# Designing a minibinder against a histidine kinase

The target is a histidine kinase from Hyphomicrobiales, possibly a single domain of it.

Target sequence: MDMNTAPIFAPPDNPCELRGDHRPVDLVFLSRQTGGDRALEEEVLRLFAKQAAMLGDDLRTLTDNEQRKRQAHTLKGAARAIGAFGLADHALQIETEPDNPAPVTALLREVGTVRDYIASLLR

Starting binder: QKEVFIALFKKLKKYSPEDAYILVGVIFKQIGIPKEEMLELFREAFADDDEEEYEEALESFMEILDQ

Co-folded model of the target and the binder:
Amino acid sequence: MDMNTAPIFAPPDNPCELRGDHRPVDLVFLSRQTGGDRALEEEVLRLFAKQAAMLGDDLRTLTDNEQRKRQAHTLKGAARAIGAFGLADHALQIETEPDNPAPVTALLREVGTVRDYIASLLR
Amino acid sequence: QKEVFIALFKKLKKYSPEDAYILVGVIFKQIGIPKEEMLELFREAFADDDEEEYEEALESFMEILDQ
């Protein structure tokens, strides 16, 4: 995990126990990014879920390695920004080996998991 | 609604600049914000940044917008 060495200090209680190891999206991380704005969090999650499905389908269907690498890079960055770190790890595998088809099945499964989780949060 | 997304961008930029403009770019394209307006918002968010960092970030942001 990345250590922040900037002059901004973390709260006295270490939030390590709030890591999203089991959750498809780390909601504590997302809340920090949005400043606790619930309406923004919901809209970002809804928009991300749509994009994750589209980017995942691109990775399943595209045959050009350069395009697959770019789409994987995009999915990785967007997923990291909202706290979907497991999905980002799957996207990184494809970005690193864009001509290997094996990681796509696992990525699509995680996209489904993330989308289902977001749907449960948004009802 | 633009003010809220600008605030998100500035907060994410402090944590991870590349992740920030990727997410914002993806979102702005999806909700149909015109490209010129996206670039204007990008310049506003980077108003206080170093010129070299701005130029690198802008190039990456343009790649997202052109996808």

All structures and binding effects here are model predictions, not experimental findings.

## The binder's first two helices

After the binder swaps L8→F/I27→F, predicted binding is about the same. In helix 1, F8 keeps the leucine's contacts with target L40 and V44 and adds Q33 and T34. In helix 2, F27 reaches beyond target L47 to V44 and F48. The wider contact brings no net gain, so the starting design remains the baseline.

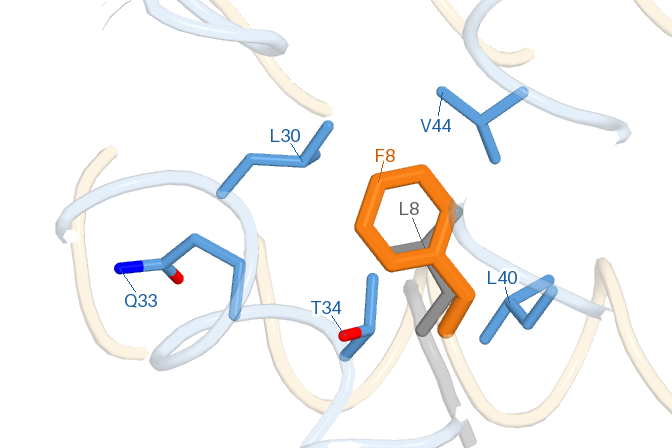
L8→F beside target L30, Q33, T34, L40 and V44, with the old side chain gray, the new one orange and the target's residues blue. In every panel, a dashed line is a polar contact in that particular model; only those that persist from model to model count as bonds in the text.

For D19→Y/I27→G, predicted binding is lower, and the model cannot place the variant reliably. Tyrosine cannot reproduce the salt bridge from binder D19 to target R80, while glycine removes the side chain covering target L47 and tends to destabilize helices. Either could explain the loss.

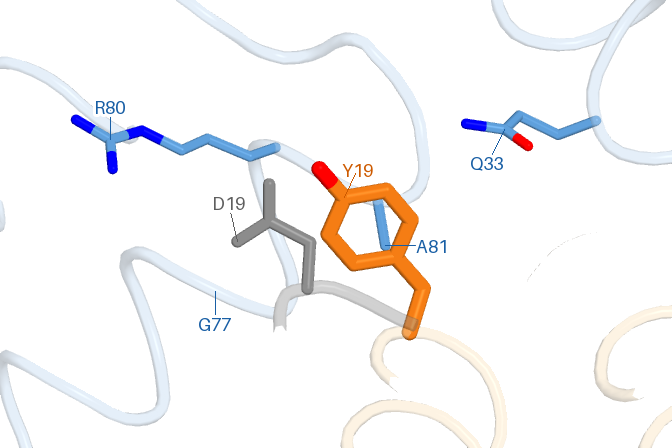
D19→Y with target Q33, G77, R80 and A81.

The I22→E/L23→E variant is predicted to bind far worse, with no dependable docking position. In the baseline, these helix 2 residues cover target T74, G77, A78, A81 and I82. Burying carboxylates against this largely nonpolar surface would probably cost them their water with little in return.

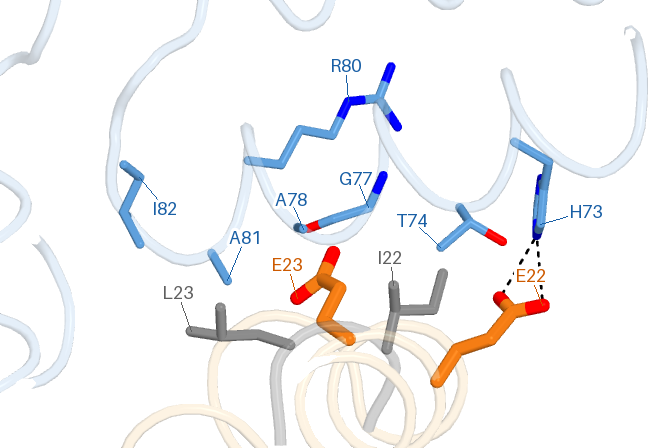
I22→E and L23→E with target H73, T74, G77, A78, R80, A81 and I82.

## Helix 1 and the chain ends

Once L12→I/Q67→Y is in the sequence, expected affinity is lower and the binding mode is uncertain. Binder L12 normally lies against target Q33 and A81, and the terminal Q67 hydrogen-bonds to target T74. Isoleucine branches closer to the backbone and may fit less well, though the tyrosine could also be responsible.

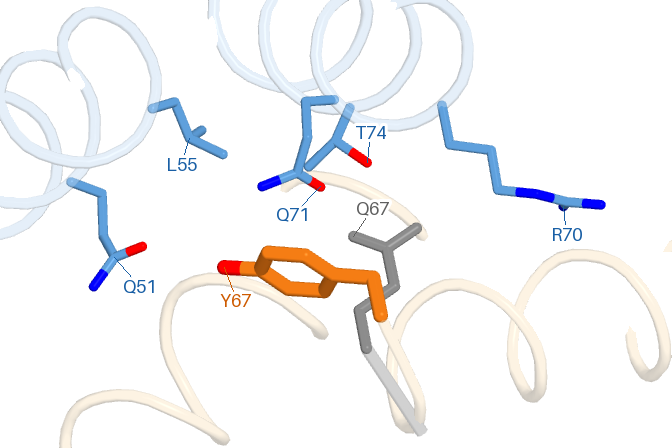
Q67→Y with target Q51, L55, R70, Q71 and T74.

In the L8→F/Y15→E variant, the binder's modelled hold is stronger. F8 again extends from target L40 and V44 to Q33 and T34. At the end of helix 1, E15 only grazes target F29 and Q33, where tyrosine rested on F29. Since F8 gave no net gain alongside F27, the benefit may depend on its partner swap. This variant becomes the baseline.

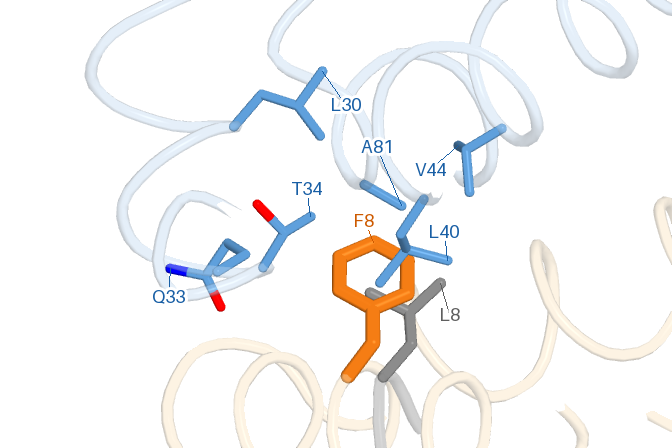
L8→F with target L30, Q33, T34, L40, V44 and A81.

Against that baseline, F5→L/Q67→N is predicted to be weaker. The binder's F5 ring covers target L40, E43 and V44, whereas leucine just brushes L40 and V44. N67 trades the hydrogen bond to target T74 for contact with R70, and binder I31 leaves target L47. Thinner nonpolar packing is one plausible cause.

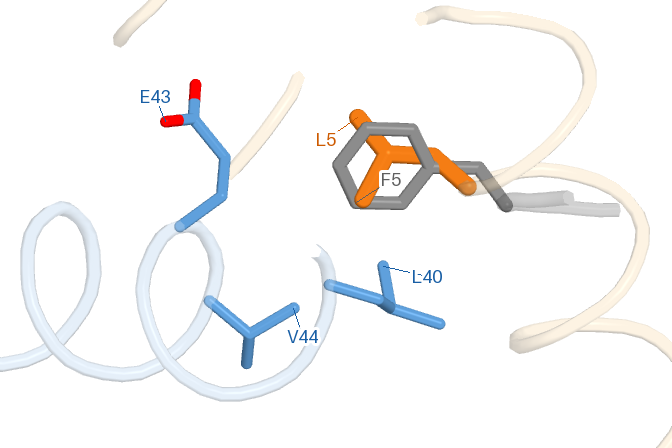
F5→L with target L40, E43 and V44.

After Q1→H/I22→Y, predicted binding is greatly reduced, and no reliable complex emerges. Binder Q1 has no stable target contact, so suspicion falls on position 22. Isoleucine fits against target T74, G77 and A78, where a tyrosine ring may be too bulky.

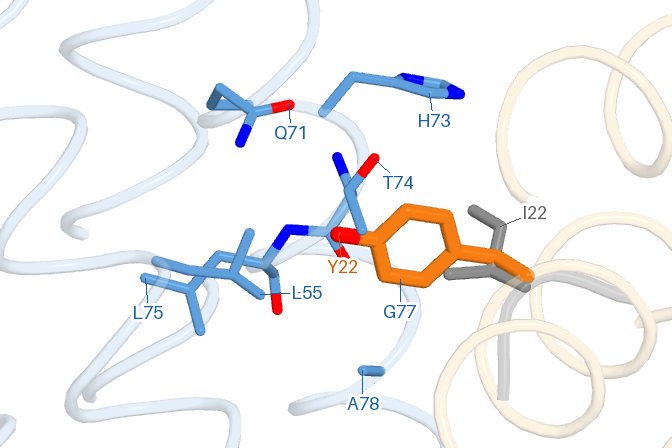
I22→Y, laid onto the earlier design's pose, with target L55, Q71, H73, T74, L75, G77 and A78.

## The polar edges

For D19→Q/Q30→T, computed binding is far lower, and the binder's position is unresolved. Neutral glutamine gives up the salt bridge to target R80. Binder Q30 contacts target L47 and K50 and hydrogen-bonds to the L47 backbone, which the shorter threonine may not reach. Both replacements of D19 accompany losses, suggesting that its charge matters, although neither is tested alone.

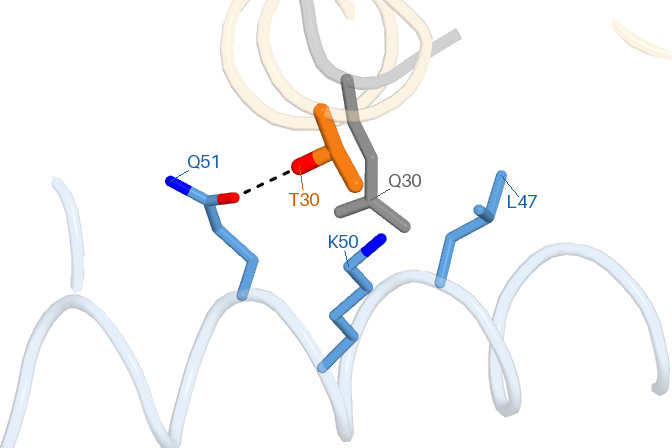
Q30→T with target L47, K50 and Q51.

With V4→K/K11→N, the interface is predicted to bind better. Binder position 4 exchanges a nonpolar contact with target L40 for a salt bridge to the loop residue D37. Where K11 skimmed target R32, Q33 and G35, N11 settles against Q33 and hydrogen-bonds to its backbone. Both swaps give helix 1 a specific polar partner, and both enter the baseline.

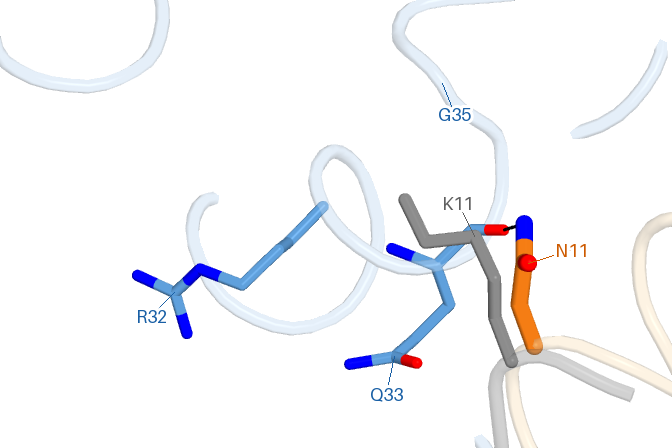
K11→N with target R32, Q33 and G35.

## Around target D37, L40 and V44

Once F5→W/I27→F is in place, expected affinity is essentially unchanged. W5 adds target V44 and L47 to the phenylalanine's contacts with L40 and E43, and F27 again spreads from L47 to V44 and F48. Binder Q30 moves its hydrogen bond from the target's L47 backbone to Q51. The larger rings fit without evident benefit, and the baseline stays.

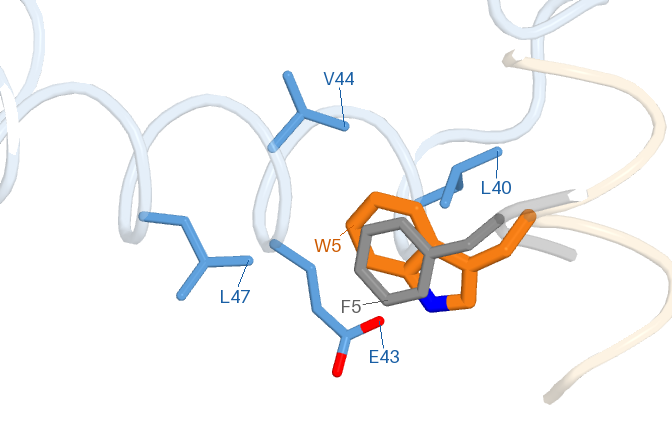
F5→W with target L40, E43, V44 and L47.

In the K4→Y/E18→M variant, the predicted hold is weaker. Y4 leans on target L40 instead of pairing with D37. In helix 2, M18 loses the glutamate's hydrogen bond to target H73 and finds no lasting contact. Binder N11 gains a hydrogen bond to the target's R32 backbone, apparently too little to compensate.

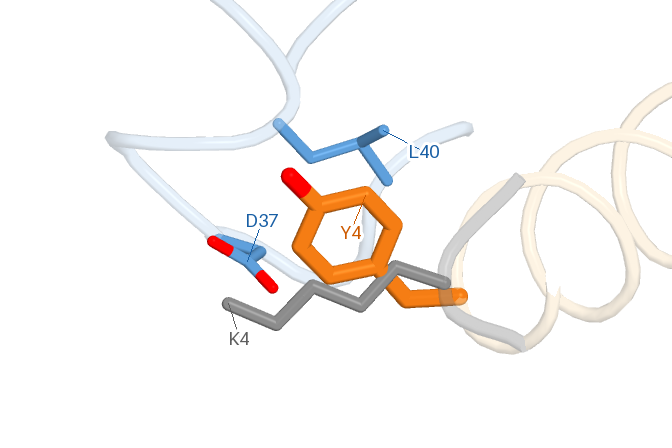
K4→Y with target D37 and L40.

Compared with the baseline, K4→I/L12→F is also modelled as weaker. I4 likewise trades the salt bridge to target D37 for contact with L40. F12 meets the same target residues as leucine, Q33 and A81, but binder F5 loses target L40 and binder F8 loses target L30 and Q33. The larger ring may displace helix 1, compounding the lost charge pair.

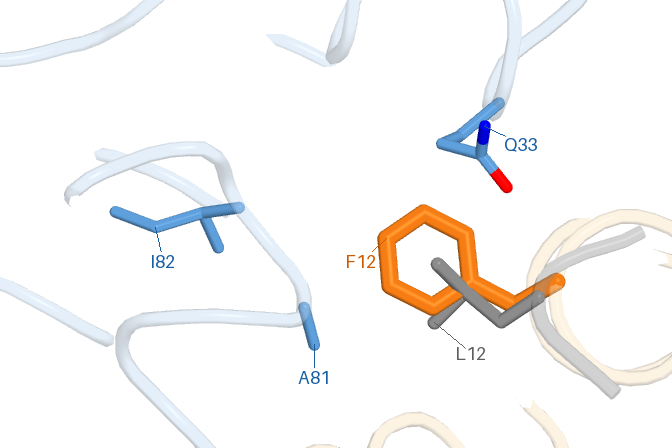
L12→F with target Q33, A81 and I82.

## Around target K50 and Q51

After V26→L/Q30→D, predicted binding is about the same. In helix 2, L26 keeps the valine's contact with target Q51 and adds T74. D30 replaces the hydrogen bond to the target's L47 backbone with a salt bridge to K50. Binder Q67 regains its hydrogen bond to target T74, but binder L23 and I31 lose target A78 and L47, respectively. Gains and losses may cancel, and neither swap is kept.

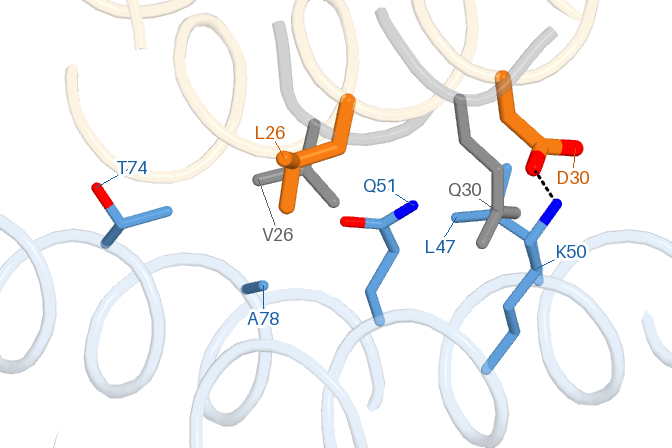
V26→L and Q30→D with target L47, K50, Q51, T74 and A78.

For F5→W/Q30→D, computed binding holds steady. W5 adds target V44, while D30 leaves target L47, pairs with K50 and hydrogen-bonds to Q51. The L47 backbone bond therefore seems replaceable when position 30 finds other polar partners. The baseline is unchanged.

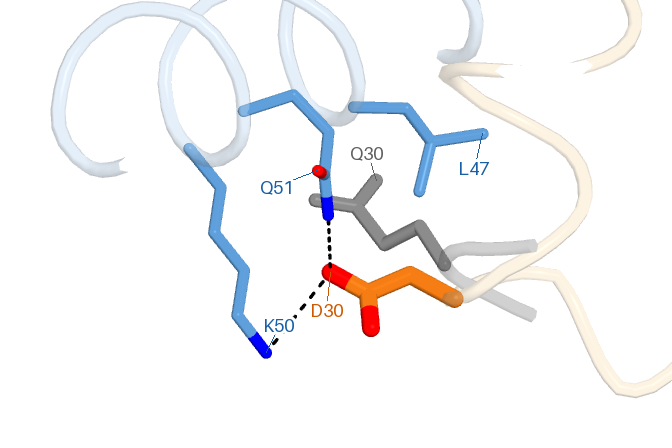
Q30→D with target L47, K50 and Q51.

The K4→E/Q30→W variant is predicted to bind far worse and cannot be docked with confidence. E4 would bring a negative charge toward target D37, turning attraction into repulsion. W30 would put a bulky ring where glutamine fits among target L47, K50 and Q51. Either could disrupt the interface.

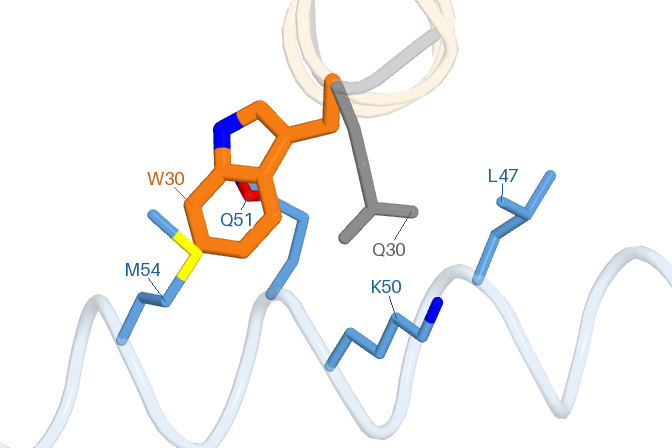
Q30→W, laid onto the earlier design's pose, with target L47, K50, Q51 and M54.

## The flanks at target T74, Q33 and L40

Once I22→R/Q67→N is introduced, expected affinity is lower. R22 hydrogen-bonds to target H73 and still contacts T74 and G77, but loses A78. N67, like the glutamine here, makes only glancing contact. Binder I64 reaches target T74, while binder Q30 loses its bond to the target's L47 backbone. Together with the glutamate and tyrosine variants, this suggests that position 22 suits a compact nonpolar residue.

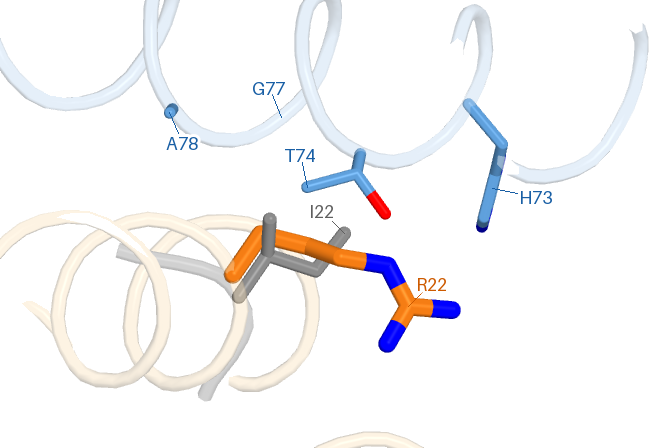
I22→R with target H73, T74, G77 and A78.

In the N11→Y/L12→V variant, the modelled hold is much weaker, with no trustworthy binding geometry. Tyrosine removes the amide that bonds to the backbone of target Q33, and valine may be too short to span target Q33 and A81. Every replacement of binder L12 accompanies a loss, hinting at a need for leucine's shape, though each comes with another swap.

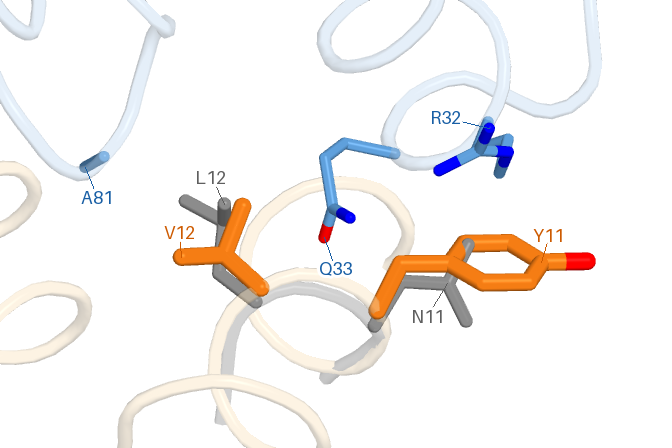
N11→Y and L12→V with target R32, Q33 and A81.

Against the baseline, F5→W/S60→K is predicted to be stronger. W5 keeps target L40 and E43 and adds V44. Position 60, in helix 4, has no persistent target contact as either serine or lysine. Because W5 brought no net gain in its earlier pairings, the contacts do not fully explain this result. Both swaps join the baseline.

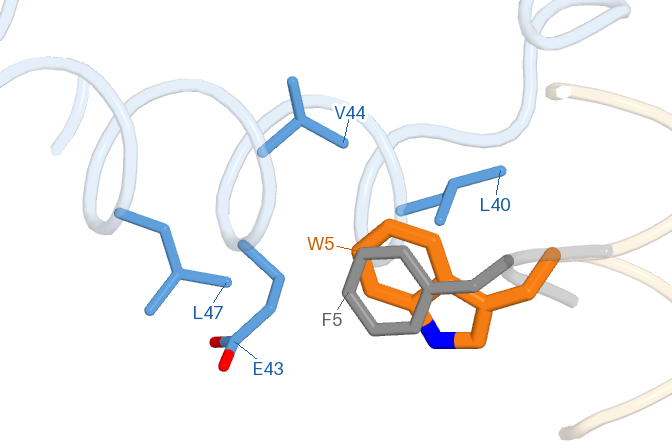
F5→W with target L40, E43, V44 and L47.

After V26→L/I64→F, predicted binding is improved. L26 again extends from target Q51 to T74. F64 meets T74 from helix 4, where isoleucine had no stable contact, and binder I27 gains target V44. The two new side chains may cooperate in covering the threonine, whose methyl group offers nonpolar surface. Both are carried forward.

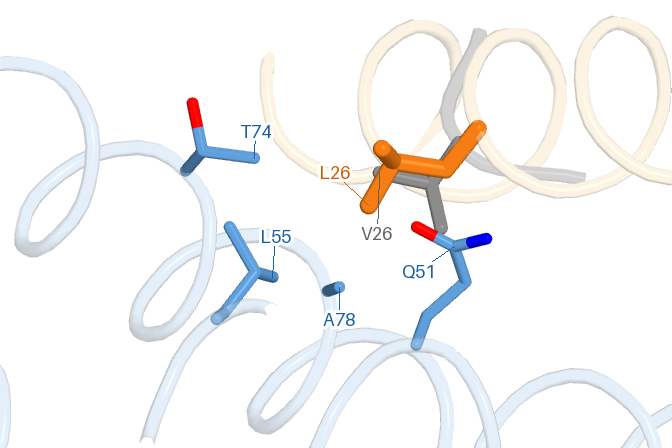
V26→L with target Q51, L55, T74 and A78.

## The resulting design

This last variant is the best overall, with a confidently modelled interface and far better predicted binding than the start. It carries V4→K/F5→W/L8→F/K11→N/Y15→E/V26→L/S60→K/I64→F.

Final binder: QKEKWIAFFKNLKKESPEDAYILVGLIFKQIGIPKEEMLELFREAFADDDEEEYEEALEKFMEFLDQ

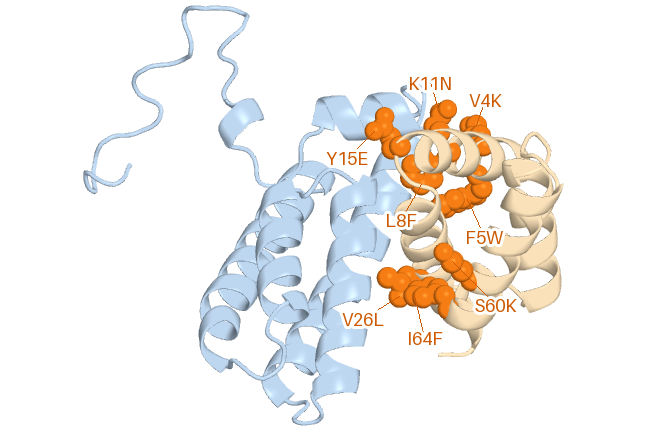
The whole final complex, with the target pale blue, the binder pale orange and side chains that differ from the start as orange spheres.

## What this target wants from a binder

The predictions favor a nonpolar center bordered by well-matched polar groups, although paired swaps leave individual contributions uncertain. In helix 1, they favor aromatic residues at binder positions 5 and 8 over target L40 and V44, and leucine at 12 against target Q33 and A81. In helix 2, they favor aliphatic residues at 22 and 23 over the target surface from T74 to I82, and nonpolar residues at 27 and 31 against target L47. Binder L26 and F64 complete the cover of target T74.

At the edges, the favored pairings are binder K4 with target D37, binder N11 with the target's Q33 backbone, binder E18 with target H73, and binder D19 with target R80. Position 30 accepts glutamine or aspartate beside target K50 and Q51.

The predictions argue against charge at binder positions 22 and 23, large rings at 12, 22 or 30, smaller side chains at 5, 12 or 27, and giving up the salt bridges at 4 and 19.